Researcher: The target is a tetratricopeptide repeat protein from Alphaproteobacteria.

Target sequence: MNFLPPRRKHLNTTLKTAIAAITLAGMTGTAMANDTQLQFSVESNATRSISSAATAFERGDYAKSVSFSKYALKQGLKKSRKTAALSNLCAALGVQAQYDDAMEACNKALELKPDNWRALSNRAVLHSLTGNEEQARTDMQAAIVLAADEPKLAQNQKILG

Starting binder: MSDKEKIEAIIIAIIRTLLAEGVKLYQQILALDELEQKNKLDKKDVKIIQTLIKILSKKGMKVHGKIKTLSDQI

Predicted structure:
Amino acid sequence: MNFLPPRRKHLNTTLKTAIAAITLAGMTGTAMANDTQLQFSVESNATRSISSAATAFERGDYAKSVSFSKYALKQGLKKSRKTAALSNLCAALGVQAQYDDAMEACNKALELKPDNWRALSNRAVLHSLTGNEEQARTDMQAAIVLAADEPKLAQNQKILG
Amino acid sequence: MSDKEKIEAIIIAIIRTLLAEGVKLYQQILALDELEQKNKLDKKDVKIIQTLIKILSKKGMKVHGKIKTLSDQI
Repeated sequence: MNFLPPRRKHLNTTLKTAIAAITLAGMTGTAMANDTQLQFSVESNATRSISSAATAFERGDYAKSVSFSKYALKQGLKKSRKTAALSNLCAALGVQAQYDDAMEACNKALELKPDNWRALSNRAVLHSLTGNEEQARTDMQAAIVLAADEPKLAQNQKILG
Repeated sequence: MSDKEKIEAIIIAIIRTLLAEGVKLYQQILALDELEQKNKLDKKDVKIIQTLIKILSKKGMKVHGKIKTLSDQI
């Protein structure tokens, strides 16, 4: 009664799930968040060095995050783990305003896996930070299409509009 | 370029095309949702918008499923 508009209450479960996934990221996942800046995202569920890069990133040690990500990339990773390491590298470089190197890392990640939502979200943040707002919106919307239930995507989408 | 690399390149191109389609469908749903929120519409127009959102959402679910299937091949 109090959670959905009356006009949406009668959708079937399958359709509600699909619409909720698409609209939740744009409408409810960022409600009352007081974050005024776009956020990079790191992957922590991978090899030890990729997880170490994510931990360093979350602690604000971005130089160490870069070092762990580059170390991971030297280890002959399979495509999905290589993509995660490149996406983490993109985030750590991007926070440090090393935009050209960050963009190269994000682009390499998306060459391997064009459907990696985290790399798309990170590239969207870079595009916004470098004044490419239309490209930022497109990349963020692609990330949302792929992973609509991720809370950071909902926050970033709200900021980008 | 090996045959495997050629196949993967084609799959990646198809994923990019499908993702662009998914983004267009999402943008149409957002535009319809915004139109419904910002206007005092009668029941007939509300039902039309809800029907269009339902159609677009079904297409979006199929696009997402195709991307998932293709991504598993690379």

Modeller: All structures and changes in binding here are computed, not measured.

Researcher: The first step swaps two binder residues, D33→E/I67→K. What do the originals touch?

Modeller: D33 forms a salt bridge with the target's R8, and I67 rests against its D115 and L146. The pair is expected to reduce affinity sharply, leaving no reliable pose. Putting a charge beside greasy L146 may be costly, but this step can't separate the swaps.

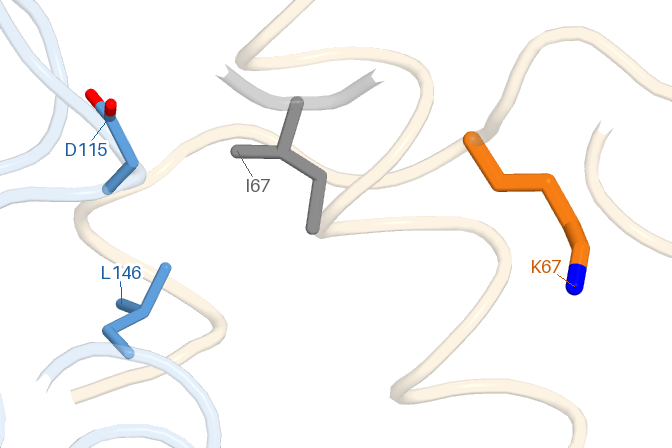
I67→K overlaid on the earlier pose near D115 and L146, with the old side chain gray, the new one orange and target residues blue. Throughout, dashed lines are the polar contacts of just the one model drawn; the text counts only contacts that most of the models share.

Researcher: What about V23→L, in the binder's first helix?

Modeller: V23 sits against the target's Q141 and A142. A large loss of affinity is predicted, and the binder's placement becomes uncertain. Leucine probably reaches too far for a spot so close to the target helix.

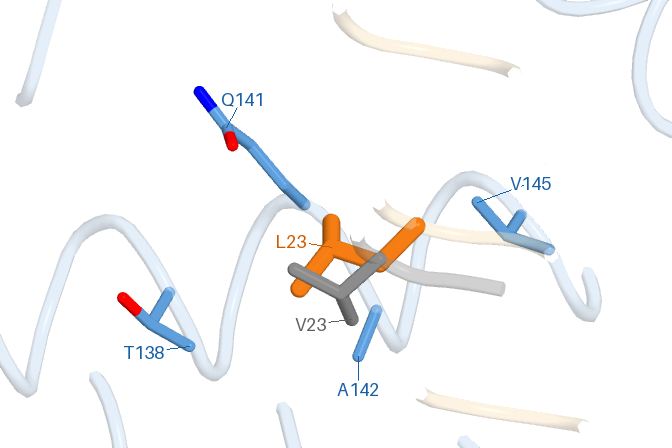
V23→L beside the target's T138, Q141, A142 and V145.

Researcher: And Y26→F/M61→F?

Modeller: Y26 lies on the target's Q141, I144 and V145, while M61, in the binder's second helix, has no consistent partner. Together the swaps are expected to reduce affinity greatly. No trustworthy pose emerges, so the cause could be either the missing hydroxyl or the added ring.

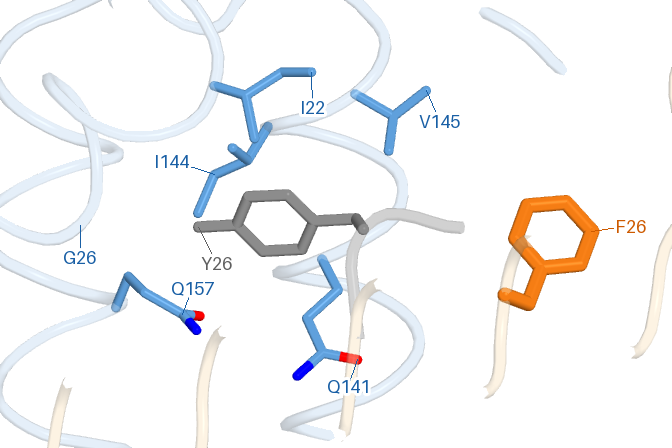
Y26→F overlaid on the earlier pose, with the target's I22, G26, Q141, I144, V145 and Q157.

Researcher: How does L19→V/E36→K fare?

Modeller: L19 meets the target's A142, V145 and L146, and E36 pairs with its R8. Predicted affinity falls steeply, with no settled pose. Valine may underfill the hydrophobic patch, and lysine could repel R8; either might explain it.

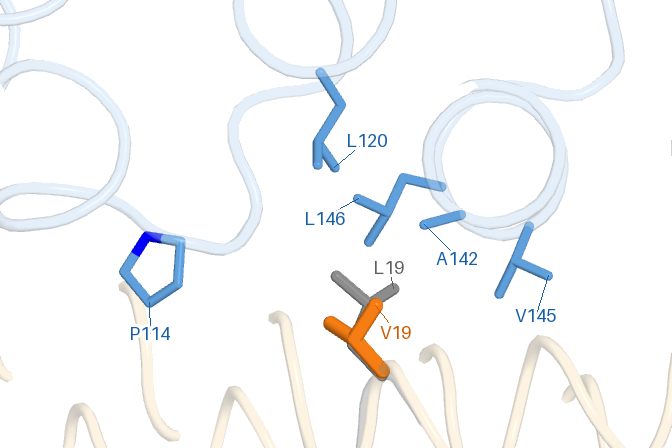
L19→V among the target's P114, L120, A142, V145 and L146.

Researcher: Next is R16→H, on the first helix.

Modeller: R16 leans on P114, in a target loop. This swap is expected to reduce affinity. Histidine still touches P114, but the binder's Y26 loses contact with the target's V145, suggesting that the shorter side chain shifts how the helix sits.

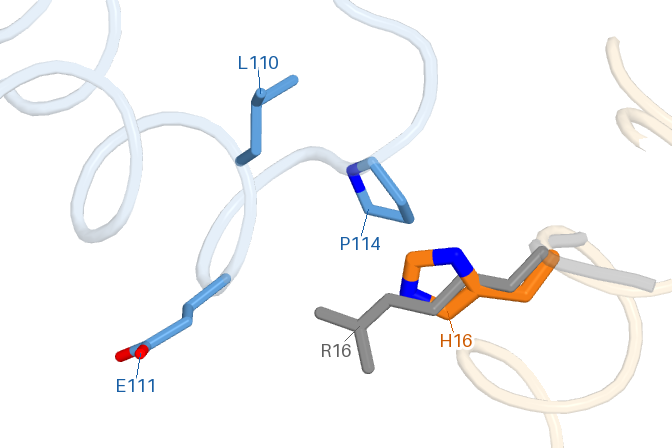
R16→H near the target's L110, E111 and P114.

Researcher: What happens with E8→A/M61→W?

Modeller: The binder's E8 makes a salt bridge with the target's K79; M61 has no regular contact. Affinity is expected to drop substantially, and no dependable pose remains. Alanine can't keep the charge pair, though the bulky tryptophan may also interfere.

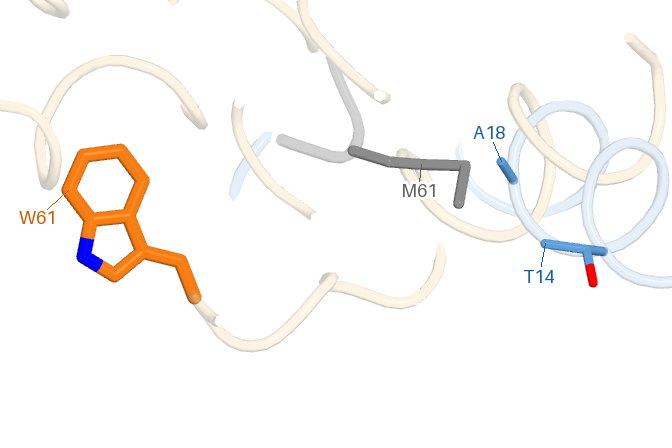
M61→W overlaid on the earlier pose, near the target's T14 and A18.

Researcher: Then I12→W/S71→N?

Modeller: Both face one target loop: I12 touches P114, while S71 makes a backbone hydrogen bond with K113 and another hydrogen bond with D115. The combination is expected to reduce affinity severely, with the binding position unresolved. Both replacements are larger, so either could crowd the loop.

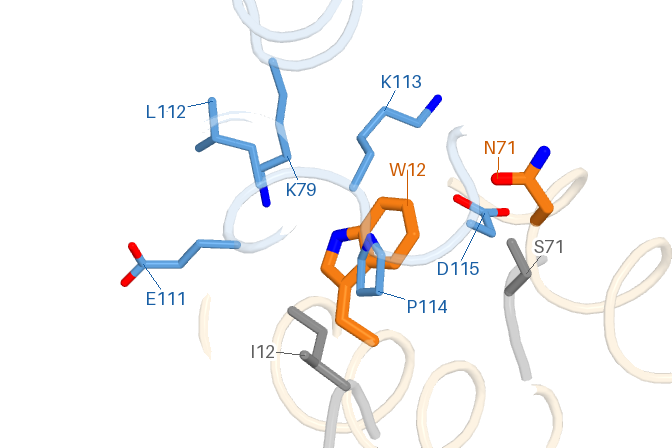
I12→W/S71→N around the target's K79 and E111 through D115.

Researcher: What does L19→I/K68→R do?

Modeller: L19 covers the target's A142, V145 and L146, and K68, on the second helix, has no lasting contact. These swaps are expected to enhance affinity, making this the running best. I19 keeps A142 and L146 but trades V145 for D115, while R68 also lacks a stable partner. Isoleucine's branching may fit better here, though neither swap is tested alone.

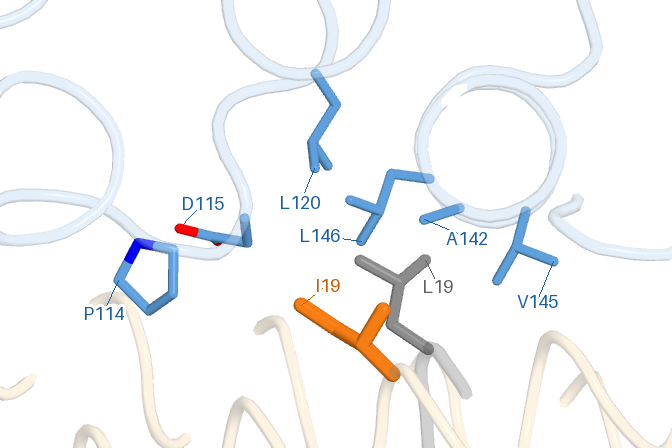
L19→I with the target's P114, D115, L120, A142, V145 and L146.

Researcher: With those carried forward, what about L56→I?

Modeller: L56, on the second helix, makes no sustained contact with the target. The prediction is a large reduction in affinity, without a credible pose. The contacts don't explain it; the swap may disturb the binder's own helix packing.

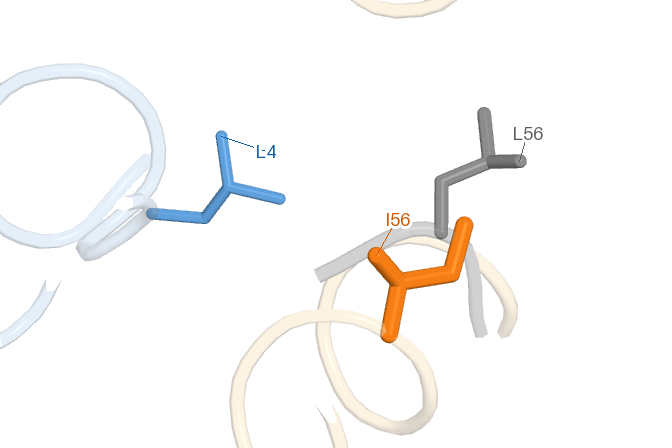
L56→I overlaid on the earlier pose, near the target's L4.

Researcher: And E8→A by itself?

Modeller: E8 is the acidic partner of the target's K79. Replacing it is expected to reduce affinity sharply. Alanine holds no contact, and the binder's H64 also loses the target's M1 and its hydrogen bond to the L146 backbone. The salt bridge seems to steady the wider interface.

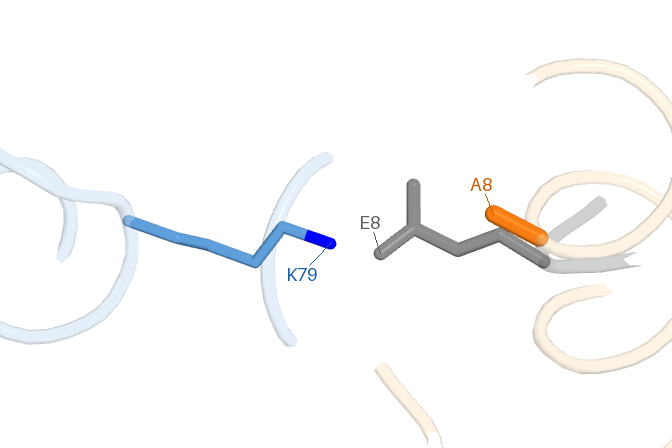
E8→A opposite the target's K79.

Researcher: How about V23→A/L56→K?

Modeller: V23 nestles against the target's Q141 and A142, whereas L56 has no persistent partner. Much weaker binding is predicted, and no pose is convincing. Alanine could leave a gap, but position 56 has already proved sensitive, so the blame is unclear.

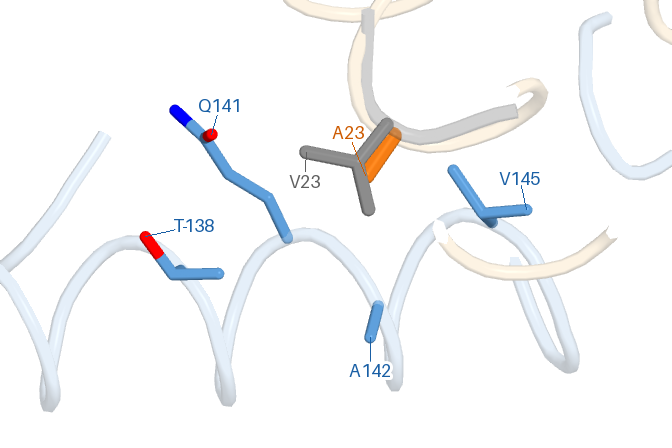
V23→A overlaid on the earlier pose, beside the target's T138, Q141, A142 and V145.

Researcher: What comes of I12→K?

Modeller: I12 rests on the target's P114. The swap is expected to enhance affinity, and it joins the running best. Lysine keeps the P114 contact and adds a hydrogen bond to the target's E111 backbone. Its carbon chain can cover the proline while its amine reaches a polar partner, which apparently outweighs lying near the target's positive K79.

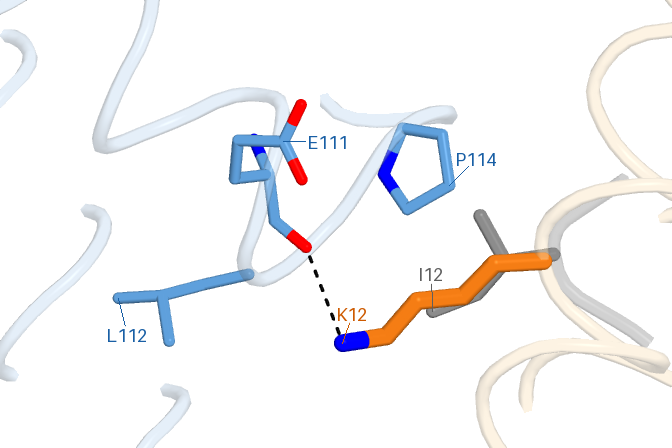
I12→K beside the target's E111, L112 and P114.

Researcher: Now Q27→D/I29→F, both in the first helix.

Modeller: Q27 hydrogen-bonds to the target's Q141, and I29 touches its F3. Expected affinity drops heavily, with no well-defined pose. Aspartate may be too short to hold Q141, or phenylalanine too bulky beside F3.

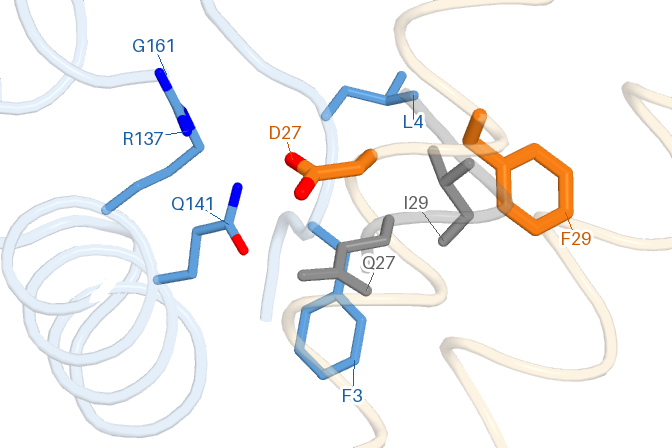
Q27→D/I29→F overlaid on the earlier pose, with the target's F3, L4, R137, Q141 and G161.

Researcher: Does S71→A make a difference?

Modeller: In the running best, S71 hydrogen-bonds to the target's D115. Affinity is expected to stay about the same, so serine remains. Alanine only grazes K113 and D115; the binder's I19 and I67 also lose D115, and Y26 loses V145. That hydrogen bond seems dispensable, though the contacts don't explain why these losses cost so little.

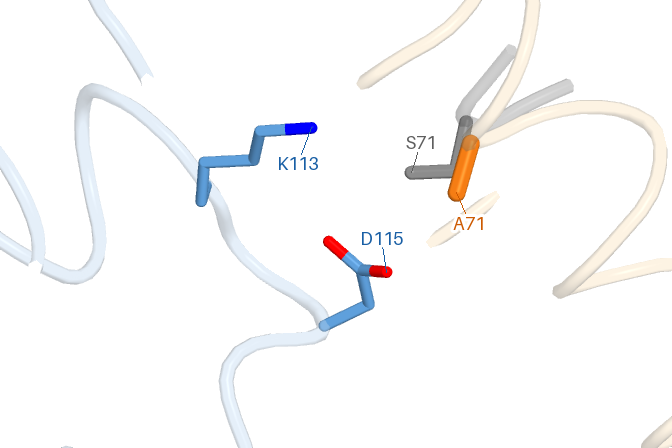
S71→A near the target's K113 and D115.

Researcher: What about D33→E alone?

Modeller: By now D33 only brushes the target's P5 and R7. No real change in affinity is predicted, and the swap isn't kept. Glutamate just skims R7, so either acid seems to suit this peripheral spot. That points toward I67→K as the trouble in the first step, although the surrounding design has since changed.

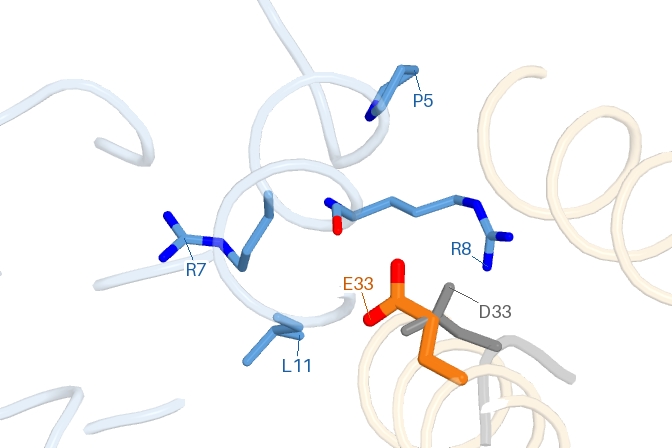
D33→E near the target's P5, R7, R8 and L11.

Researcher: And M61→N/H64→K, on the second helix?

Modeller: M61 lightly touches the target's M1 and F3. H64 contacts M1 and L146 and hydrogen-bonds to the L146 backbone. The pair is expected to enhance affinity and becomes the running best. N61 has no steady partner, and K64 keeps only the packing against L146. Fewer contacts don't explain a gain; perhaps polar side chains suit this edge, but neither swap can take the credit alone.

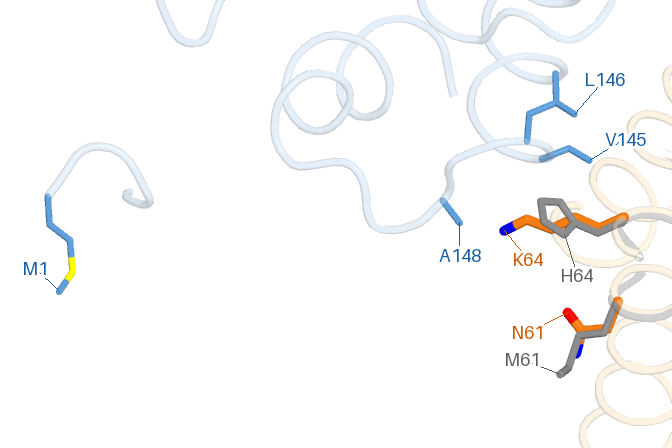
M61→N/H64→K with the target's M1, V145, L146 and A148.

Researcher: What is predicted for E8→D?

Modeller: E8 still pairs with the target's K79. The swap is expected to leave affinity essentially unchanged, so glutamate stays. Aspartate forms the same salt bridge, suggesting that charge matters more here than length.

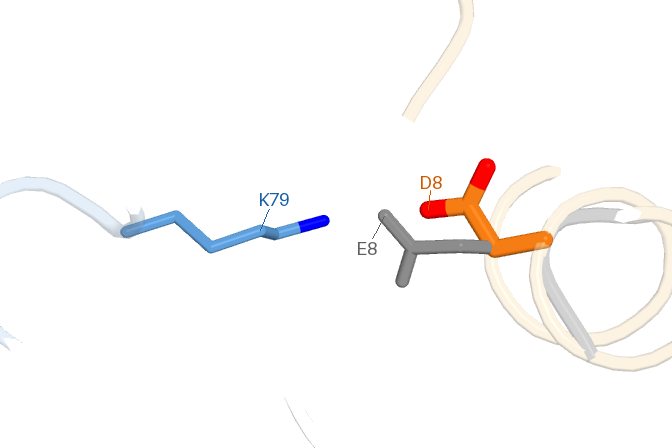
E8→D opposite the target's K79, with the old binder overlaid on the new pose.

Researcher: And E8→Y/V23→T?

Modeller: E8 holds the target's K79, and V23 fits against its Q141 and A142. This is expected to reduce affinity greatly. Y8 hardly reaches K79, and T23 makes only glancing contact with T138, Q141, A142 and V145. The binder's Y26 gains packing against the target's Q157 but loses a hydrogen bond to its G161 backbone. Losing the charge could suffice, as with alanine, though threonine's hydroxyl may also suit its site poorly.

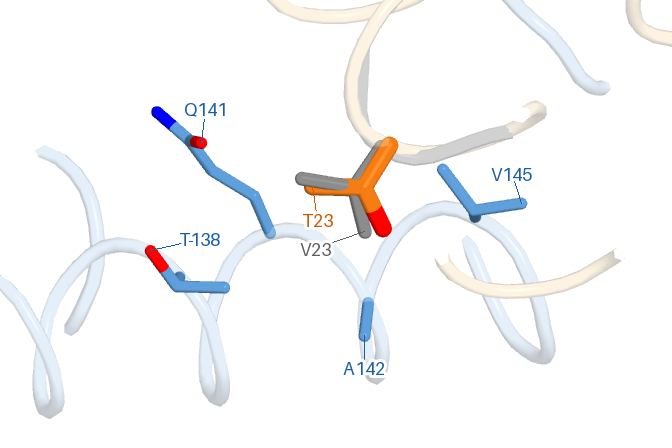
V23→T beside the target's T138, Q141, A142 and V145, with the old binder overlaid on the new pose.

Researcher: Which design comes out best overall?

Modeller: The one carrying I12→K/L19→I/M61→N/H64→K/K68→R. It is expected to bind far more strongly than the start, and its interface is predicted with confidence.

Final binder: MSDKEKIEAIIKAIIRTLIAEGVKLYQQILALDELEQKNKLDKKDVKIIQTLIKILSKKGNKVKGKIRTLSDQI

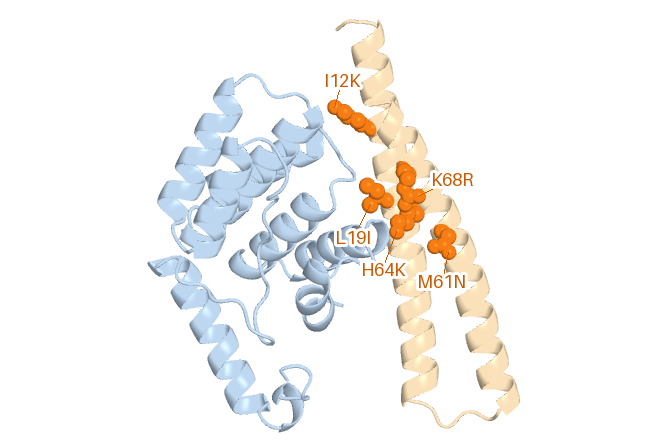
The final complex, with the target pale blue, the binder pale orange and the changed side chains as orange spheres.

Researcher: So what does this target want from a binder?

Modeller: The predictions favor an acid at binder position 8, either glutamate or aspartate, facing the target's K79. At 12 and 16 they favor long basic side chains that lie across the target's P114 and reach its E111, K12 through a backbone hydrogen bond and R16 through a salt bridge.

In the middle, they favor closely fitting hydrophobic residues: the binder's I19 against A142 and L146, V23 against Q141 and A142, and I67 against L146 and D115. The binder's Y26 covers Q141, I144 and V145 and hydrogen-bonds to Q157 and the G161 backbone, while its Q27 hydrogen-bonds to Q141. The evidence for 19, 26, 27 and 67 comes from paired swaps, as does the preference for N61, K64 and R68. Binder position 33 accepts either acid, and 71 accepts serine or alanine.

The predictions argue against removing the charge at 8, putting histidine at 16, enlarging V23 to leucine, or disturbing L56, even though it has no steady contact with the target.